# Swapping side chains on a minibinder for a PepSY-like protein

An arginine sits on a loop of the target, a positive charge beside strands rich in aspartate and glutamate. Hydrophobic side chains on another loop and a helix complete the site. The target is a putative beta-lactamase-inhibitor-like PepSY-like domain-containing protein from Phocaeicola, and the binder is a helical miniprotein of 66 residues.

Target sequence: MKKIFALFALLLCFVQFSQAGDKVTRDVNKLPVAAREMINKHFPQAKVEYIKIEKDLFLSTSYDVKMSDGIELEFNSKGEWVEIDCKNKAVPAIFIPNTIVKYMQKNYGGHKIIKIERDRKGYELTLENGLEVDFDQFGGFLKLSD

Starting binder: MTAAEALRAYIYYGLKAMLAADPDMKPSSRARAEELIAALENGEEVTEDMKEEFASLYRRRRKKQQ

Co-folded model of the target and the binder:
């Protein structure tokens, strides 16, 4: 028991220590081209406030972007968005697959979608009331992640 | 230890730690983590898909701790 907890604590400390190499910059040229193009096309009303470049020995670099209007974006190493957090504003529908939009309108139509996350396995939407809803990569409803 | 072996150990024990530390993990995330653990236990080599899967699970957990 104690050896197992010590191993887990060591692994958790190692993971936290690996993030010690993160850098914060205001230089938008440090973003992948695709991320800059996405920001310029879809968020021209705000400026990049800062970028946190997250490096890990074993994991691909990721980029956390804070916009001057409070919106937060995350991009993978290729510059593809993986998270759009609009805080108290609606995520623009262009970022939400049409099948998901239709499902949410039918089943949760009274609630603003304020955050969307995606990866190779699917999507997670966060509603203004804090409810999280999961979808597969094809936009098929999976389950609430309450 | 080779770089490949280090990466395998990092992902494997990282997944184990995630499961142990988060009893309230979403069932879909737990299933994804368990499937990846099983693949590694069966001797599968770490693929780019596995690295991306681990990174996705790891980033989601990191943000929950903020």
């Amino acid at each position: 028991m104690k050896k197992i907890f010590a191993l887990f604590a060591l692994l958790l400390c190692f993971v936290q220590f690996s993030q010690a190499g993160d850098k914060v910059t205001r230089d938008v040229n440090k973003l992948p081209v695709a991320a800059r193009e996405m920001i310029n096309k879809h968020f021209p009303q705000a400026k990049v406030e800062y970028i946190k470049i997250e490096k890990d020995l074993f994991l691909s670099t990721s980029y956390d972007v804070k916009m001057s209007d409070g919106i937060e974006l995350e991009f993978n190493s290729k510059g593809e968005w993986v998270e759009i957090d609009c805080k108290n504003k609606a995520v623009p529908a262009i970022f939400i697959p049409n099948t998901i939009v239709k499902y949410m309108q039918k089943n949760y139509g009274g609630h603003k979608i304020i955050k969307i996350e995606r990866d190779r396995k699917g999507y997670e939407l966060t509603l203004e009331n804090g409810l999280e809803v999961d979808f597969d990569q094809f936009g098929g409803f999976l389950k609430l992640s309450d | 230890m080779t770089a490949a072996e280090a990466l395998r150990a990092y992902i494997y024990y990282g997944l184990k730690a995630m499961l142990a530390a988060d009893p309230d993990m979403k069932p879909s995330s737990r299933a994804r983590a368990e499937e990846l653990i099983a693949a590694l236990e069966n001797g599968e080599e770490v693929t780019e898909d596995m690295k991306e899967e681990f990174a996705s699970l790891y980033r989601r957990r990191r943000k929950k701790q903020q």

Each step applied its swaps to the parent sequence, the best binder so far, and was compared with it. All structures and changes in binding were computed, and none was checked by experiment.

## Step 1: A20F

A20F, in the binder's first helix, was predicted to be neutral. Neither alanine nor the much larger phenylalanine kept a consistent contact with the target, so the added ring apparently found no partner. The parent sequence stayed as it was.

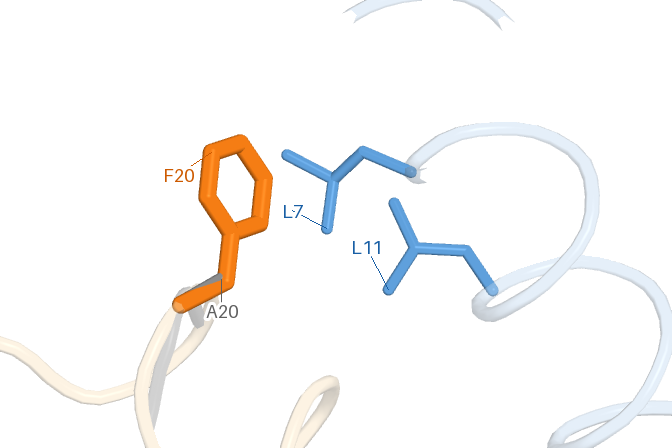
A20F near target L7 and L11, with the old binder overlaid on the new pose, the old side chain gray, the new one orange and target residues blue. Here and below, any dashes link polar atoms that lie close in one sampled model; the discussion ignores those that don't recur across predictions.

## Step 2: Y10I

Predicted binding was weaker with Y10I, and the swap was dropped. This first-helix tyrosine had rested against target F14, F58 and L59 and hydrogen-bonded to target D56. The variant could not be placed reliably, but a shorter, branched side chain with no polar tip may fit this spot poorly.

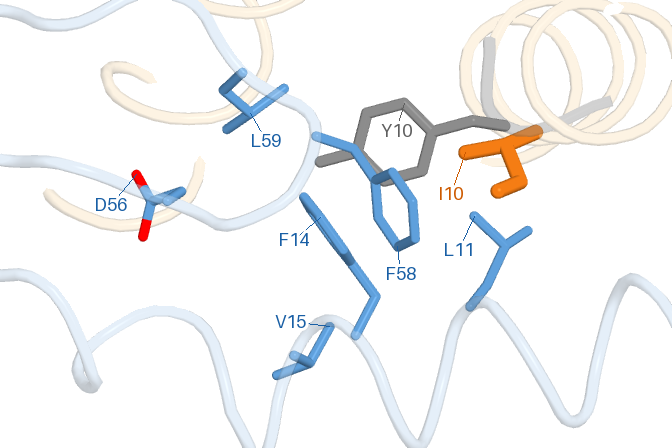
Y10I with target L11, F14, V15, D56, F58 and L59.

## Step 3: Y10F/E52Y

Together, Y10F/E52Y were predicted to diminish binding, and neither was kept. Phenylalanine lacks the hydroxyl that had bonded to target D56, while tyrosine at position 52, in the third helix, cannot preserve glutamate's salt bridge to target R120. Either loss could have mattered, and the variant gave no trustworthy pose to examine.

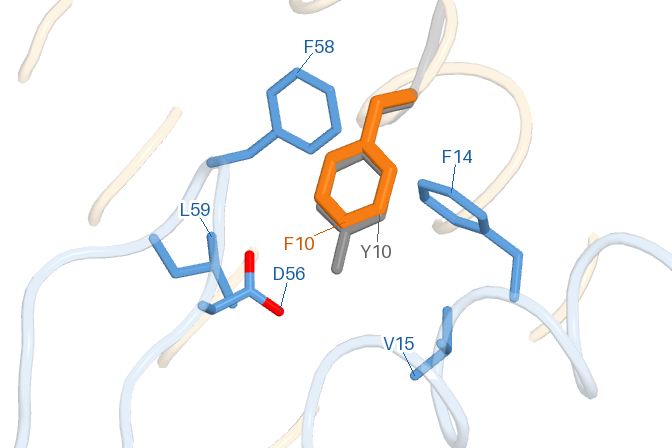
Y10F, overlaid on the earlier design's pose, with target F14, V15, D56, F58 and L59.

## Step 4: Y10R

Y10R was predicted to be tolerated. The binder shifted, and arginine lay against target F17 in place of tyrosine's partners, so the bond to target D56 was not indispensable. Tyrosine and arginine both combine reach with a polar end, which may be what this position prefers. With no gain, the parent sequence kept Y10.

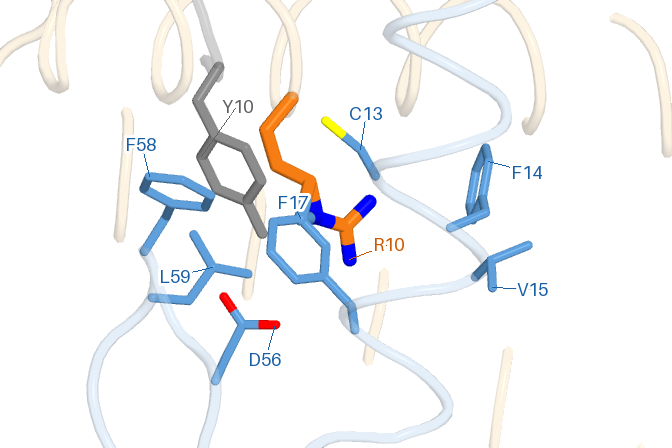
Y10R among target residues including F14, F17, D56, F58 and L59.

## Step 5: A6M

The first-helix swap A6M left predicted binding about the same and was not adopted. Methionine touched target F58 just as alanine had, while the pose moved and binder Y10, Y13 and Y58 each gave up some hydrophobic contact. A small side chain seemed sufficient here.

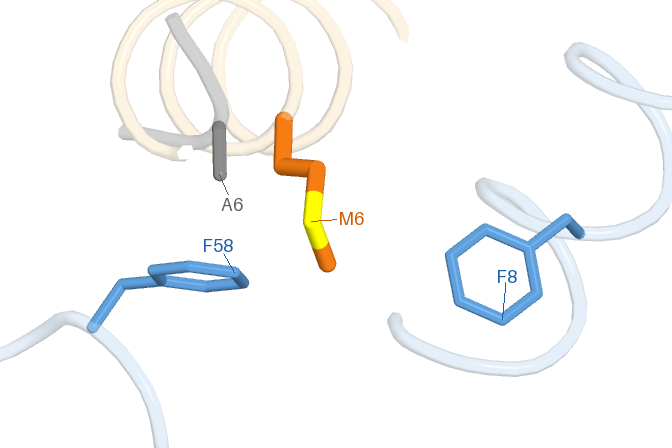
A6M beside target F8 and F58.

## Step 6: K51W/Y58I

K51W/Y58I, both in the third helix, were predicted to be deleterious and were discarded. Binder K51 had only grazed target F58 and L59, whereas binder Y58 had leaned on L59. Tryptophan adds bulk and branched isoleucine changes the helix surface, but without a dependable pose or separate variants the cause remained open.

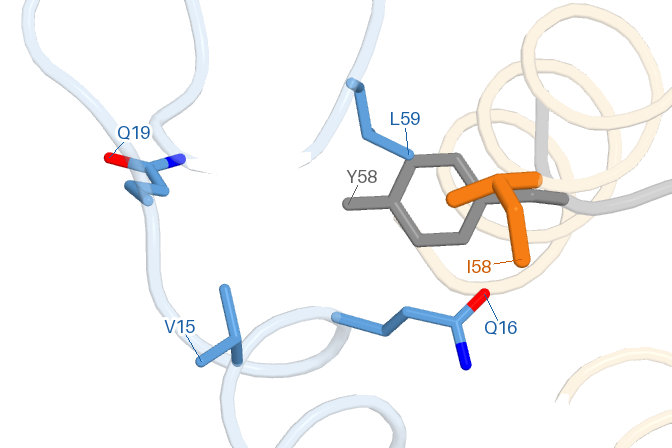
Y58I with target V15, Q16, Q19 and L59.

## Step 7: R61F

R61F, late in the third helix, was predicted to strengthen binding and entered the parent sequence. Neither side chain held a steady contact with the target, so direct contacts do not explain the gain. The effect may have been indirect: the binder repositioned, bringing its R59 against target E74 while shedding some hydrophobic contacts.

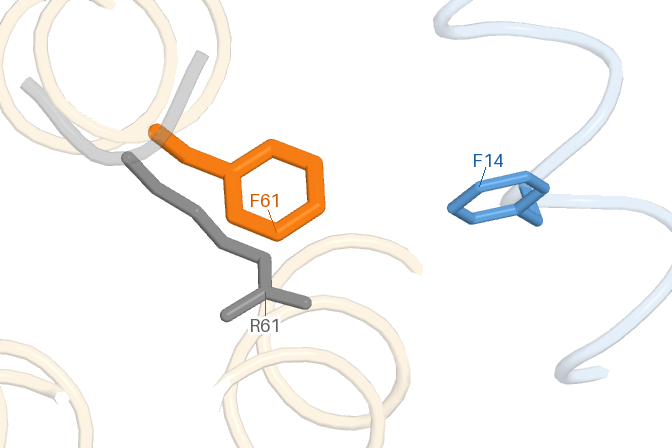
R61F with target F14.

## Step 8: K26M

K26M was predicted to weaken binding. From the loop after the binder's first helix, lysine had formed salt bridges with target E124 and D134. Methionine is similar in length but uncharged, which suggests that this acidic patch needs the charge, although the variant's placement was uncertain. K26 stayed.

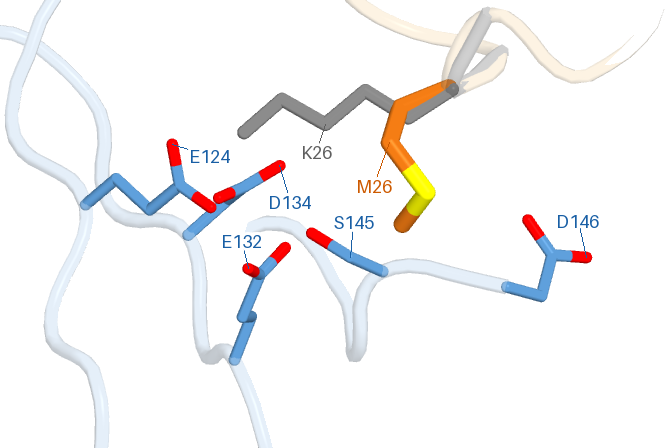
K26M, overlaid on the earlier design's pose, with target E124, E132, D134, S145 and D146.

## Step 9: E53D

Predicted binding was stronger with E53D, which was carried forward. In the third helix, glutamate had lain against target K121, whereas the shorter aspartate formed a salt bridge with target R120.

The pose also moved. Binder E52 lost its own bridge to R120, and binder R32 lost its bridge to target D119 and ended up near the like charges of target R120 and K121. A better-placed carboxylate may have outweighed those costs.

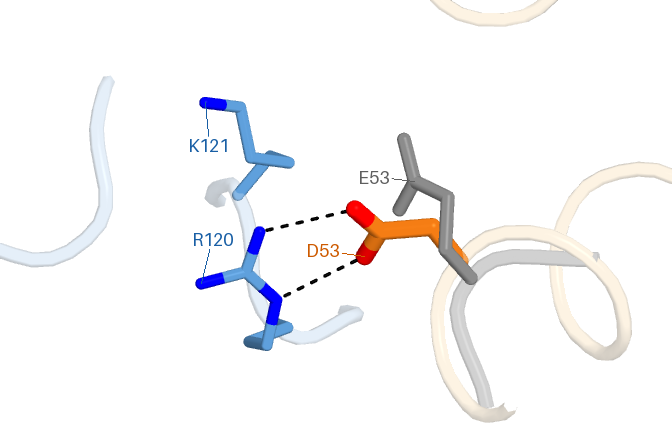
E53D beside target R120 and K121.

## Step 10: D49E/R60N

The third-helix pair D49E/R60N was predicted to be severely damaging and was rejected. Glutamate at position 49 still touched target R120 but lost aspartate's salt bridge. Binder R60 had paired with target E117, D119 and E124, while asparagine merely brushed E117. Lost charge pairing is a likely cause, though each swap's share is unknown.

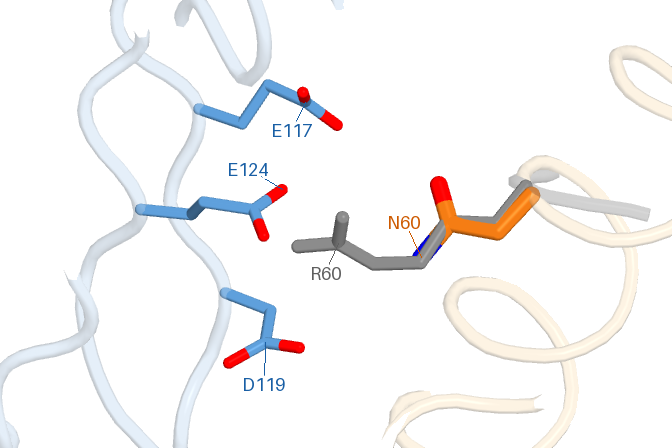
R60N with target E117, D119 and E124.

## Step 11: K63A

K63A was predicted to diminish binding, so the lysine remained. Near the end of the third helix, it had formed salt bridges with target E74 and E83. Alanine made no lasting contact, presumably because it has neither the reach nor the charge to engage those strands.

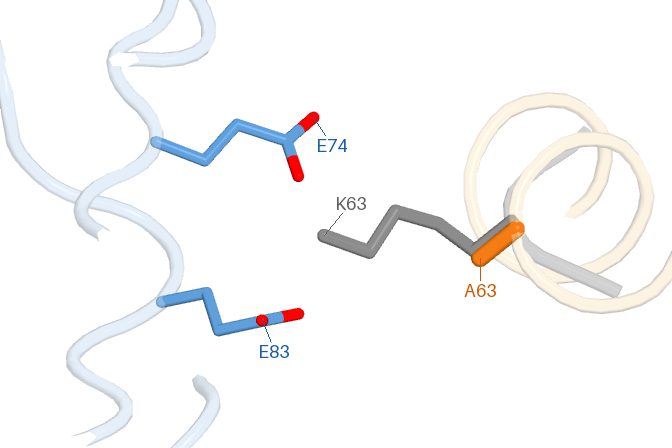
K63A with target E74 and E83.

## Step 12: F54I/Q66I

With F54I/Q66I, predicted binding was weaker, and the parent sequence stood. Isoleucine at position 54, in the third helix, still met target L59, but replacing the binder's terminal glutamine removed a hydrogen bond to target E54. The pose shifted too, parting binder A6 from target F58 and binder Y10 from target D56. Either swap could have been responsible.

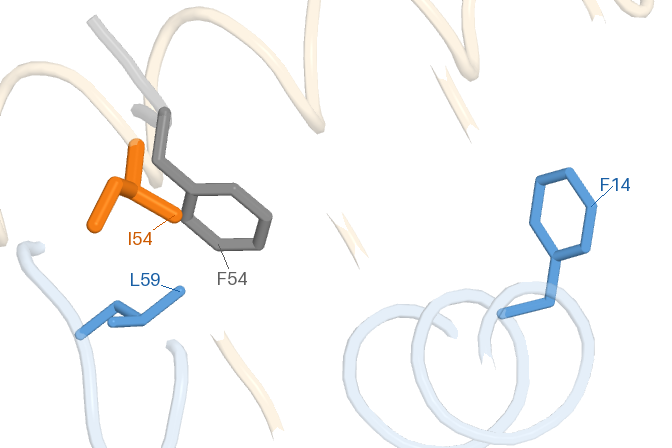
F54I beside target F14 and L59.

## Step 13: S29H/R60K

S29H/R60K was predicted to boost binding greatly, and both swaps joined the parent sequence. In the second helix, serine had made no stable contact, whereas histidine reached target E124, resting against it and forming a hydrogen bond. Lysine at position 60 kept the bridges to target E117 and E124 but not D119, and binder K26 gained a bridge to target E132.

A richer polar network around E124 plausibly explains the gain, but neither swap was tried alone.

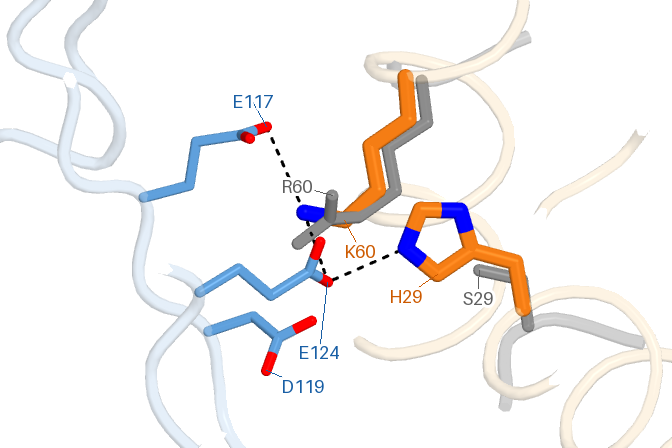
S29H and R60K with target E117, D119 and E124.

## Step 14: Y58L

Y58L was predicted to be neutral and was not retained. Binder Y58 by now lay against target F14, and leucine did the same, suggesting that this contact did not require a ring. The earlier isoleucine differed in shape and came with K51W in another parent sequence, so the results need not conflict.

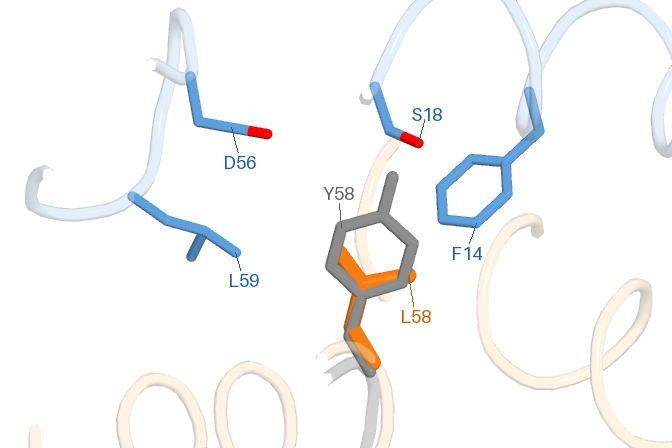
Y58L with target F14, S18, D56 and L59.

## Step 15: D49Q/R59N

Predicted binding was far weaker with D49Q/R59N, and the pair was dropped. Glutamine replaced the salt bridge to target R120 with a hydrogen bond. Binder R59, in the third helix, had bridged target E74, E83 and E117 and touched V82, while asparagine offered only a hydrogen bond to E74. Neutral amides seemed poor substitutes for charges, though the two effects could not be separated.

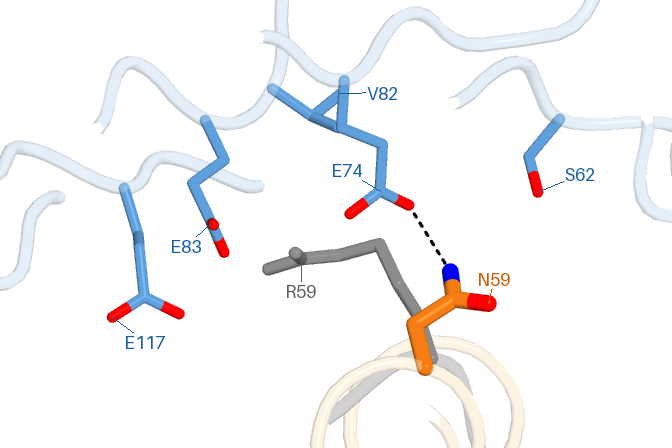
R59N with target S62, E74, V82, E83 and E117.

## Step 16: F54Y

F54Y was predicted to be tolerated. Tyrosine preserved the contact with target L59 and added a hydrogen bond to target Q16. That brought no clear advantage, perhaps because a hydroxyl must give up bonds to water to make such a contact. The parent sequence kept F54.

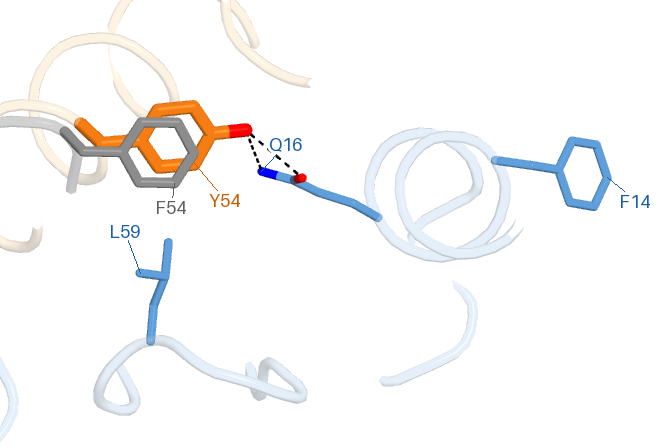
F54Y with target F14, Q16 and L59.

## The best design: S29H/E53D/R60K/R61F

The best design came from step 13 and carried S29H/E53D/R60K/R61F. It was predicted to bind far more strongly than the starting binder, with a confidently modelled interface.

Final sequence: MTAAEALRAYIYYGLKAMLAADPDMKPSHRARAEELIAALENGEEVTEDMKEDFASLYRKFRKKQQ

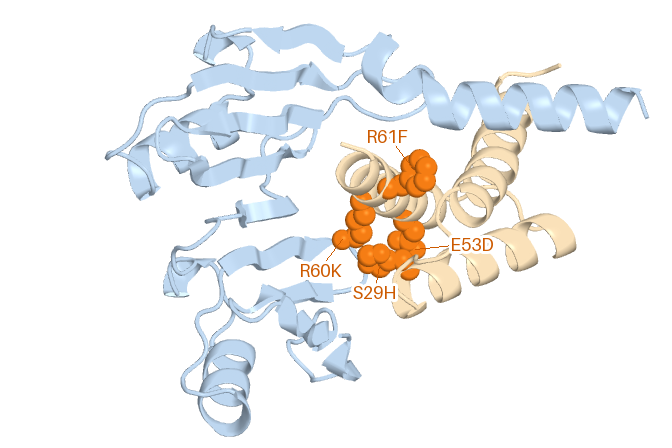
The whole final complex, with the target pale blue, the binder pale orange and side chains that differ from the start as orange spheres.

## What this target wants from a binder

The predictions favor long, positive side chains facing the target's acidic strands. Binder K26 and K60 served the patch around target E124, with H29 adding a hydrogen bond. Binder R59 and K63 met the patch around target E83, and binder R62 paired with target D22 and E54. Single swaps supported K26 and K63, the evidence at positions 29, 59 and 60 came from paired swaps, and R62 was never varied.

Opposite target R120, the predictions favor aspartate at binder positions 49 and 53. Length appeared to matter along with charge, most clearly at 53, where aspartate outranked glutamate in isolation.

Around target F14, F58 and L59, they favor nonpolar surface: tyrosine at binder position 10, though arginine was tolerated, an aromatic ring at 54, and tyrosine or leucine at 58. Phenylalanine was preferred at 61 despite lacking a steady contact, while extra bulk at 6 or 20 added nothing.

On this computed evidence, the things to avoid are isoleucine at binder position 10 and, above all, neutral replacements for the charged side chains that pair with the target's acidic strands and R120.